Editing a nanobody against a Flavobacterium AlpA family protein

The surface this nanobody covers is mostly helical: one helix with both charged and small side chains, a methionine in the loop after it, and part of a helix near the C-terminus. The target is an AlpA family phage regulatory protein from Flavobacterium sp., possibly just one domain of it.

Target sequence: MKPVKILRLPEVLERYGKKETSYREAMASGLVPMFVQLGGRSVGVPEHELDQVIRARIAGLSDDEIRKLVTRIHEERARIAAELIGGAA

Starting nanobody, 119 residues: QVQLVESGGGLVQAGGSLRLSCGASGTVSNILFRGWYRQASGKQRELVASIFDDGYIIYADSVKGRFTISRDNAKNTVYLQMNSLKPEDTAVYYCKAFRLTSTSATDYWGQGTQVTVSS

Here is the predicted structure of the unmutated complex.
Amino acid sequence: MKPVKILRLPEVLERYGKKETSYREAMASGLVPMFVQLGGRSVGVPEHELDQVIRARIAGLSDDEIRKLVTRIHEERARIAAELIGGAA
Amino acid sequence: QVQLVESGGGLVQAGGSLRLSCGASGTVSNILFRGWYRQASGKQRELVASIFDDGYIIYADSVKGRFTISRDNAKNTVYLQMNSLKPEDTAVYYCKAFRLTSTSATDYWGQGTQVTVSS
Repeated sequence: MKPVKILRLPEVLERYGKKETSYREAMASGLVPMFVQLGGRSVGVPEHELDQVIRARIAGLSDDEIRKLVTRIHEERARIAAELIGGAA
Repeated sequence: QVQLVESGGGLVQAGGSLRLSCGASGTVSNILFRGWYRQASGKQRELVASIFDDGYIIYADSVKGRFTISRDNAKNTVYLQMNSLKPEDTAVYYCKAFRLTSTSATDYWGQGTQVTVSS
């Protein structure tokens, strides 16, 4: 299993290729993964999640297809949280 | 789990002002952002303004300088102050909350409130 990396905001914006305002617009439109909180004022995005969305763009997926991908990404985060804390039945 | 109710829409003359309110009830924890979207007749729904859990605010270019989003966390309410209204602002305005928990990732939408700006 490969280590998980969380990109800090400057790295996220560099990979996304746009300013923070643009990334947040995309979050509000369901087109990129939401930030994860790293404690204090620090935020980031898991590298594999951002890479999935970037690869979807390169492959020419529509905004609707990308919204479905992002929804799935967030559902996986919820599943991971439930698994780690012992999950309710 | 989250219910959103908009209010404050109506008919107003160009240059006028309106203030929209969006109250949230139910389980309001873990809301990562709230925002206002609008849909004019025959057009796609578009982002107007959003406020994130950390306080970061974004606006569509078409409303910058005229609209102000704000929140009152004690009342679980988000507001949109709309000044210098134009006929182009005529639309149904929807409020949205995005909630991410350990078991779900869900968009919640209000019913919409009509804003009509006459020239």

Numbering runs sequentially along each chain rather than following an antibody scheme. All structures and binding outcomes here are computed, and none has been measured.

At the start, the binder's CDR2 lies along target residues E20 to M27, CDR1 meets target A28 and M34, and CDR3 reaches target M34 and H74. The binder's Y37 (framework) and K96 (CDR3) hydrogen-bond to the backbone of target A28. Every edit is in the binder, and each variant is built on, and compared with, the best design so far.

The first variant is T101V, at a CDR3 threonine that only grazes target A78. It ranks far worse, and the model cannot place it on the target with confidence. Valine is about the same size but has no hydroxyl, which may matter to the loop's shape or solvation. The contacts alone don't explain the result.

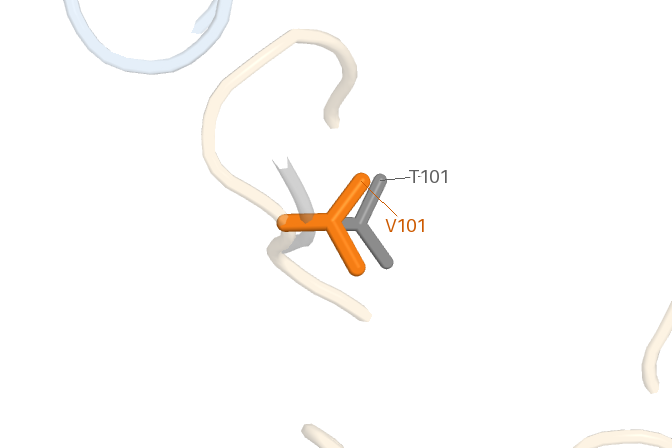
T101V laid onto the earlier pose, with the old side chain gray and the new one orange; target residues, blue in these close-ups, are too distant to appear here. These views use one predicted model apiece and draw its polar contacts as dashes; a bond that most other predictions lack is treated as absent in the text.

F52W changes a CDR2 phenylalanine that rests against target R24, M27 and M34. The predicted loss is large, with no reliable complex. The two methionines and the aliphatic stem of the arginine offer a nonpolar patch, and an indole may be too bulky to fit it.

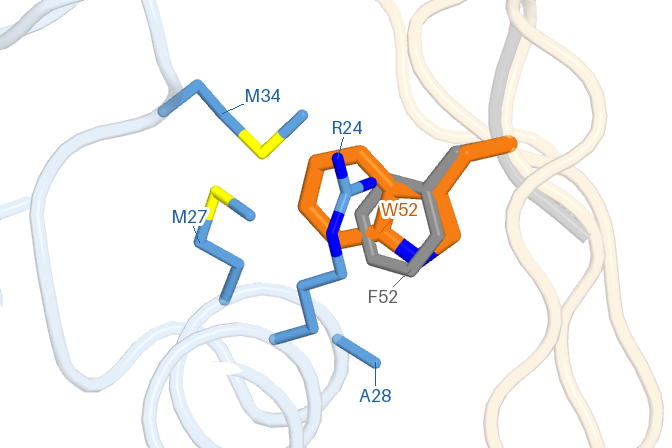
F52W overlaid on the earlier pose, with target R24, M27, A28 and M34.

Next comes R34M+L100K+T106R. The binder's R34 (CDR1) and T106 (CDR3) have no steady target contact, while its L100 (CDR3) brushes target H74 and R77. The combination is computed to be strongly unfavorable and has no dependable pose. A lysine near target R77 could be repelled, but the effect can't be assigned to any one edit.

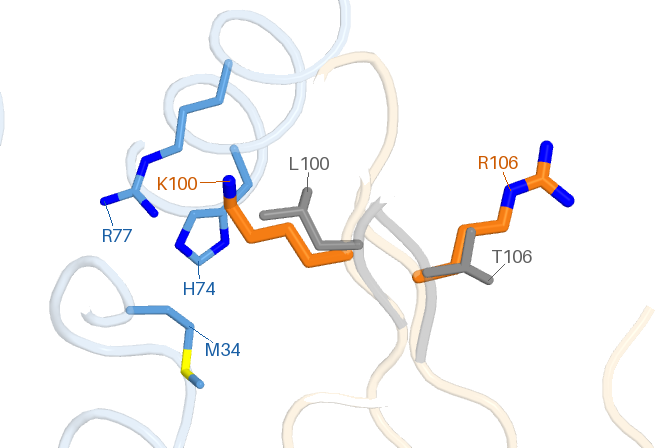
L100K and T106R on the earlier pose, with target M34, H74 and R77.

S104Y replaces a CDR3 serine at the fringe of target A78. By the model, this variant is much less likely to bind, and its placement is uncertain. A large ring may crowd the target helix or disturb the loop.

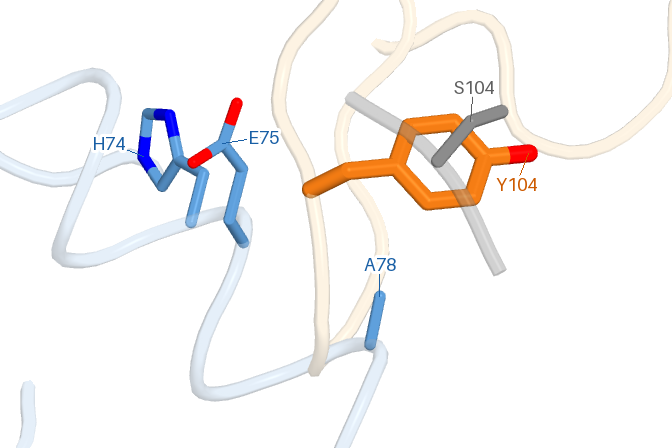
S104Y overlaid on the earlier pose, near target H74, E75 and A78.

F98L alters the CDR3 ring that lies against both target M34 and H74. It ranks far worse, with no convincing binding arrangement. Leucine is still hydrophobic, so the site probably needs the reach or flat face of phenylalanine, which suits both methionine sulfur and a histidine ring.

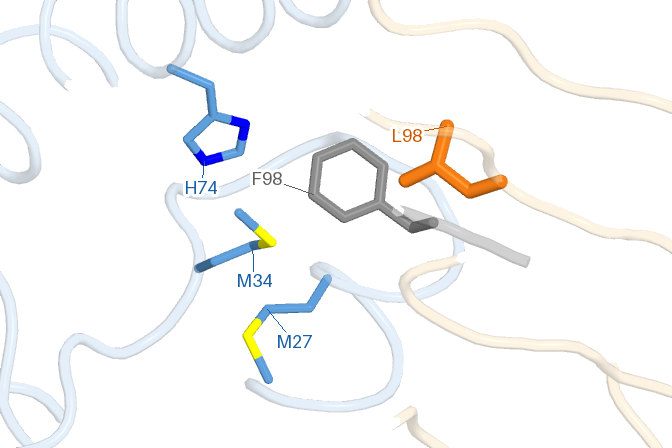
F98L with target M27, M34 and H74.

In CDR1, L32M edits a leucine in contact with target M34. This is a predicted gain, and the variant becomes the best design so far. The new methionine keeps that contact, and the binder's L100 now settles against target M34 too. A flexible, unbranched chain may let the nonpolar groups nest together more closely.

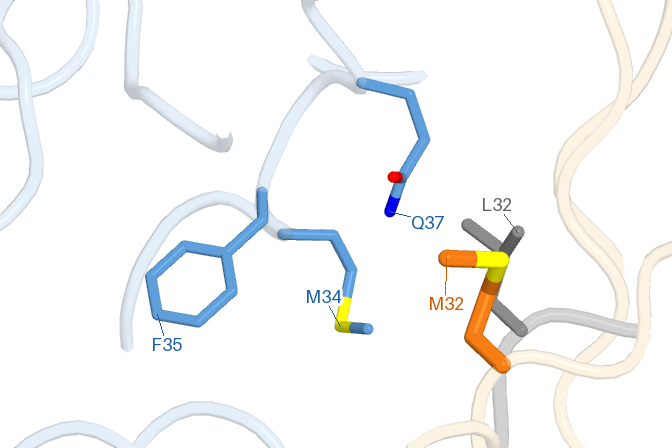
L32M with target M34, F35 and Q37.

On that background comes F33Y+F98S+S102T. The binder's F33 (CDR1) touches target M27, A28 and M34, its F98 sits against target M34 and H74, and its S102 (CDR3) skims target R77, A78 and A81. The variant is computed to be highly unfavorable, and no trustworthy pose emerges. Losing the F98 ring is a plausible cause given F98L, though the other edits may contribute.

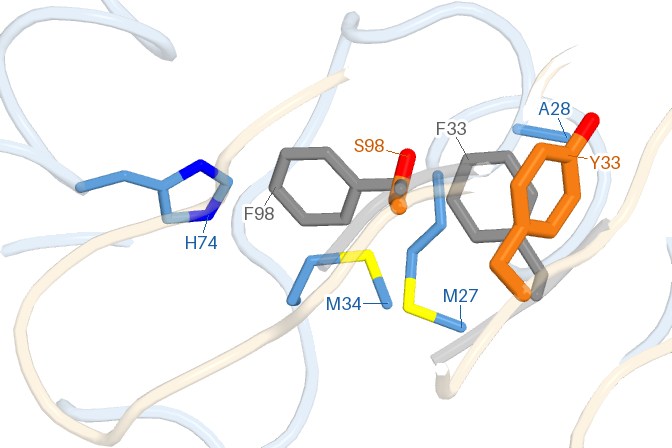
F33Y and F98S on the earlier pose, with target M27, A28, M34 and H74.

F33R+F52R+Y56W changes three binder aromatics. F33 meets target M27, A28 and M34, F52 meets target R24 and M27, and Y56 (CDR2) lies along target E20, T21 and R24 while hydrogen-bonding to T21. The result is a large predicted loss, without a credible complex. Arginines on a nonpolar patch beside target R24 look costly, and tryptophan lacks the tyrosine hydroxyl, but these effects can't be separated.

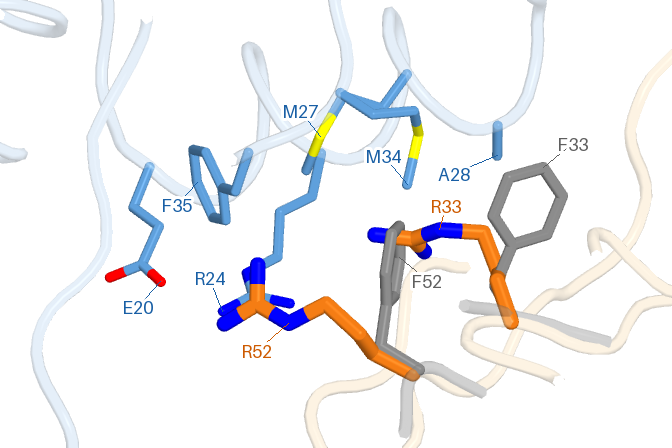
F52R and F33R on the earlier pose, with target residues including R24, M27, A28 and M34.

N30G removes a CDR1 side chain that has no steady contact with the target. It ranks better and is carried forward alongside L32M. The glycine makes no steady contact either, so the interface offers no explanation. Perhaps its backbone freedom helps CDR1 take a suitable shape.

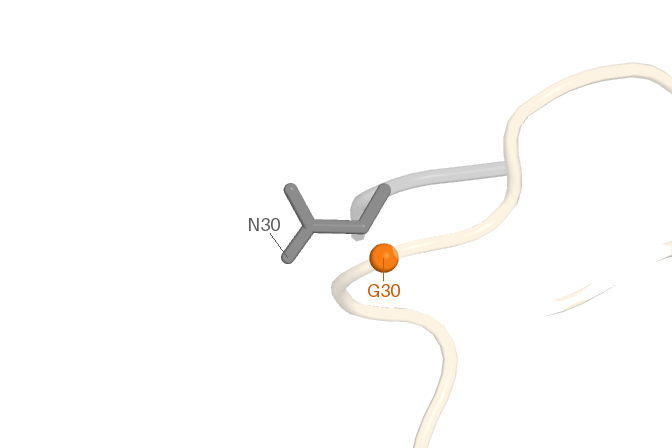
N30G, with no target residue near enough to be drawn.

F52L swaps out the CDR2 ring that now rests on target R24 and M27. The model finds this variant far less likely to bind and cannot settle on a pose. Since tryptophan also fares badly here, the site seems to need phenylalanine's particular size and shape, beyond simple hydrophobicity.

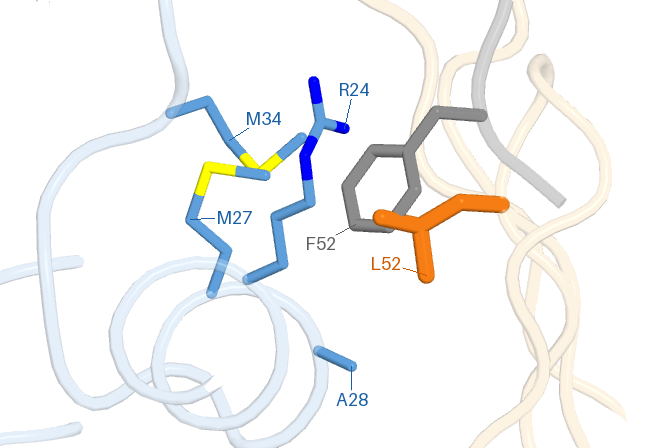
F52L with target R24, M27, A28 and M34.

L100A shortens the CDR3 leucine, which at this stage contacts target M34 and H74. It is computed to be very unfavorable, and the complex becomes uncertain. A methyl group probably cannot span that space, leaving a gap in the nonpolar cluster around target M34.

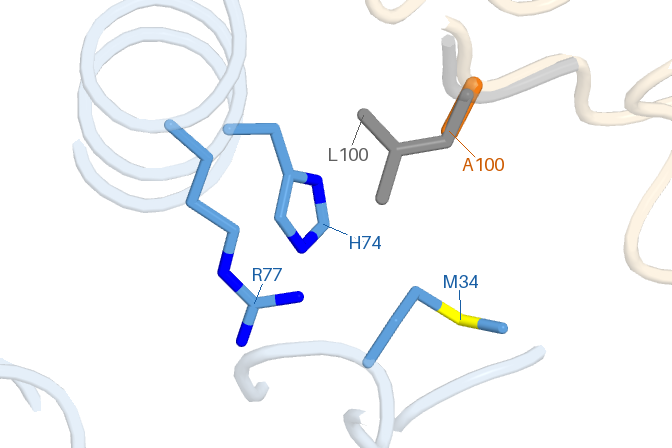
L100A with target M34, H74 and R77.

In S50V+T103S+S104T, the binder's S50 (CDR2) lightly touches target A28, and its T103 and S104 (CDR3) graze target A78. The variant is a predicted gain, and all three edits join the best design so far. V50 now sits against target A28, while the binder's framework L47 loses its contact there. S103 still grazes target A78, and T104 has no steady contact. Valine's fit against the alanine methyl is an appealing explanation, but no variant tests it alone.

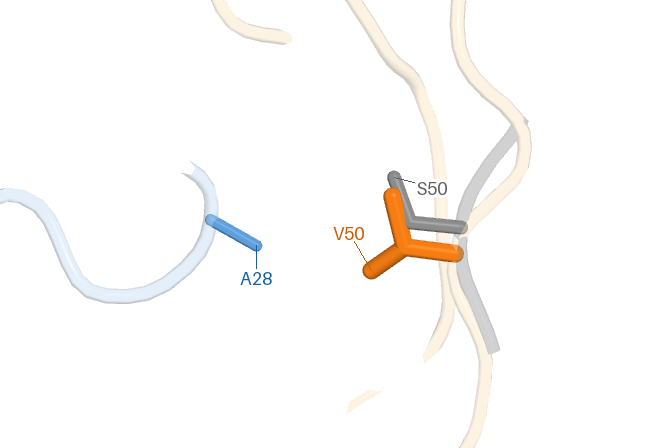
S50V with target A28.

Y56G strips away the CDR2 tyrosine that leans on target E20 and R24 and hydrogen-bonds to T21. It ranks worse. The glycine only brushes target R24, though the binder's F52 regains contact with target M34. That apparently does not make up for the missing ring and hydrogen bond.

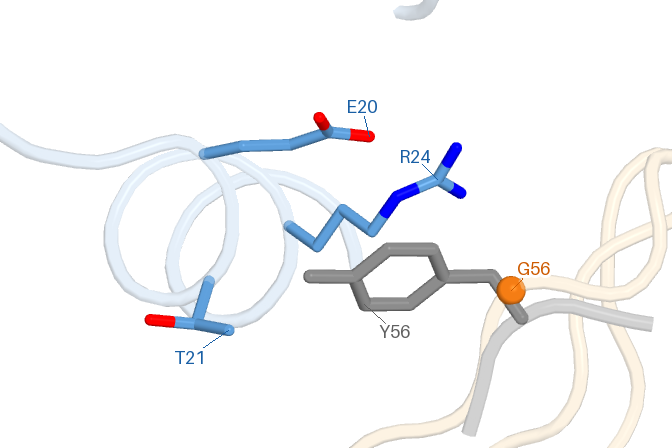
Y56G with target E20, T21 and R24.

D54N changes the CDR2 aspartate that forms a salt bridge with target R24. The predicted loss is large. Asparagine makes only glancing contact with that arginine, while the binder's L47 returns to target A28. The two side chains are nearly the same shape, so the negative charge is probably what counts.

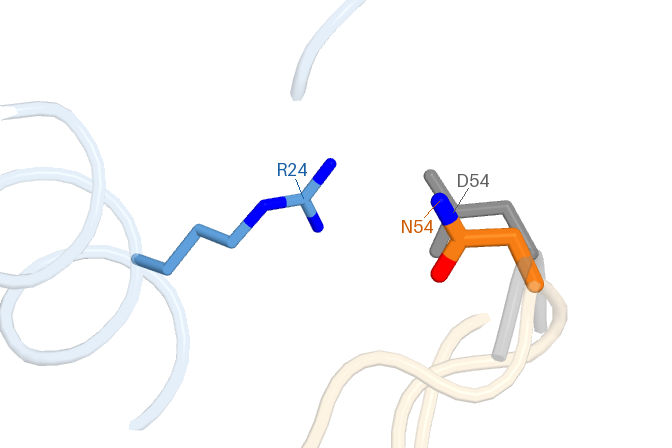
D54N with target R24.

Y56R edits the same CDR2 tyrosine that contacts target E20, T21 and R24. By the model, it is much less likely to bind, and no pose is well supported. Arginine could in principle pair with target E20, but it would also sit beside target R24. Repulsion on top of the lost tyrosine contacts may be why it fares worse than glycine.

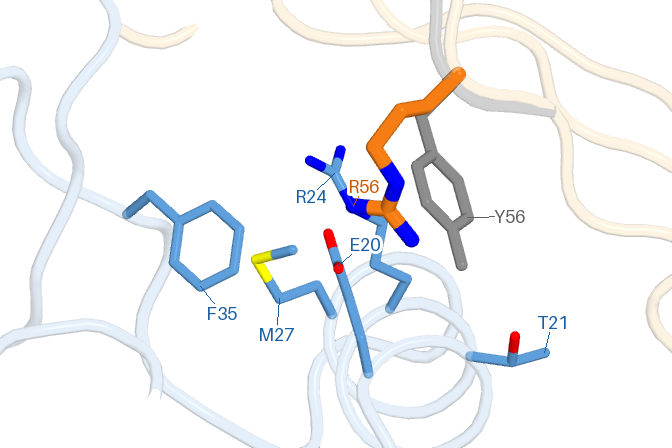
Y56R on the earlier pose, with target residues including E20, T21 and R24.

F33N+L100P+T101G changes the binder's F33, which touches target A28 and M34, its L100, which touches target M34 and H74, and its T101, at the edge of target A78. It ranks far worse and cannot be placed reliably. Two nonpolar side chains are replaced, and proline next to glycine could reshape CDR3, so no single cause stands out.

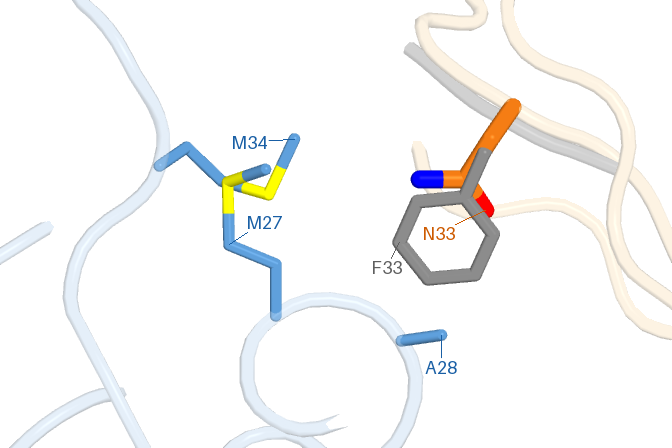
F33N on the earlier pose, with target M27, A28 and M34.

The best design overall is N30G+L32M+S50V+T103S+S104T. It ranks far better than the starting nanobody, and its predicted interface is a confident one.

Final sequence: QVQLVESGGGLVQAGGSLRLSCGASGTVSGIMFRGWYRQASGKQRELVAVIFDDGYIIYADSVKGRFTISRDNAKNTVYLQMNSLKPEDTAVYYCKAFRLTSSTATDYWGQGTQVTVSS

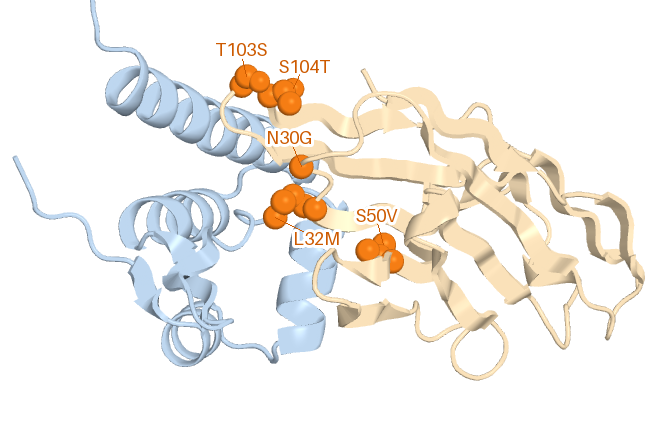
The final complex, with the target pale blue, the binder pale orange and the side chains that differ from the start as orange spheres.

For this target, the predictions favor a closely fitted nonpolar cluster around its M27, A28, M34 and H74. On the binder, that means phenylalanine at 52 and 98, leucine at 100, and methionine in preference to leucine at 32. Binder F33 and V50 cover target A28 and look worth keeping, although both positions are edited only in combinations. The binder's Y37 and K96 hold the backbone of target A28, its I58 contacts target R24 and E25, and its A105 contacts target H74, but none of these four is tested.

At the charged end of the site, the predictions favor an aspartate at binder position 54 to pair with target R24, and a tyrosine at 56 to lie along that helix and hydrogen-bond to target T21. Away from the main contacts, they favor glycine at binder 30, threonine over valine at 101, and a small residue at 104. They argue against resizing the F52 ring, shrinking F98 or L100, neutralizing D54, adding positive charge beside target R24, or putting a bulky ring at binder 104 near target A78.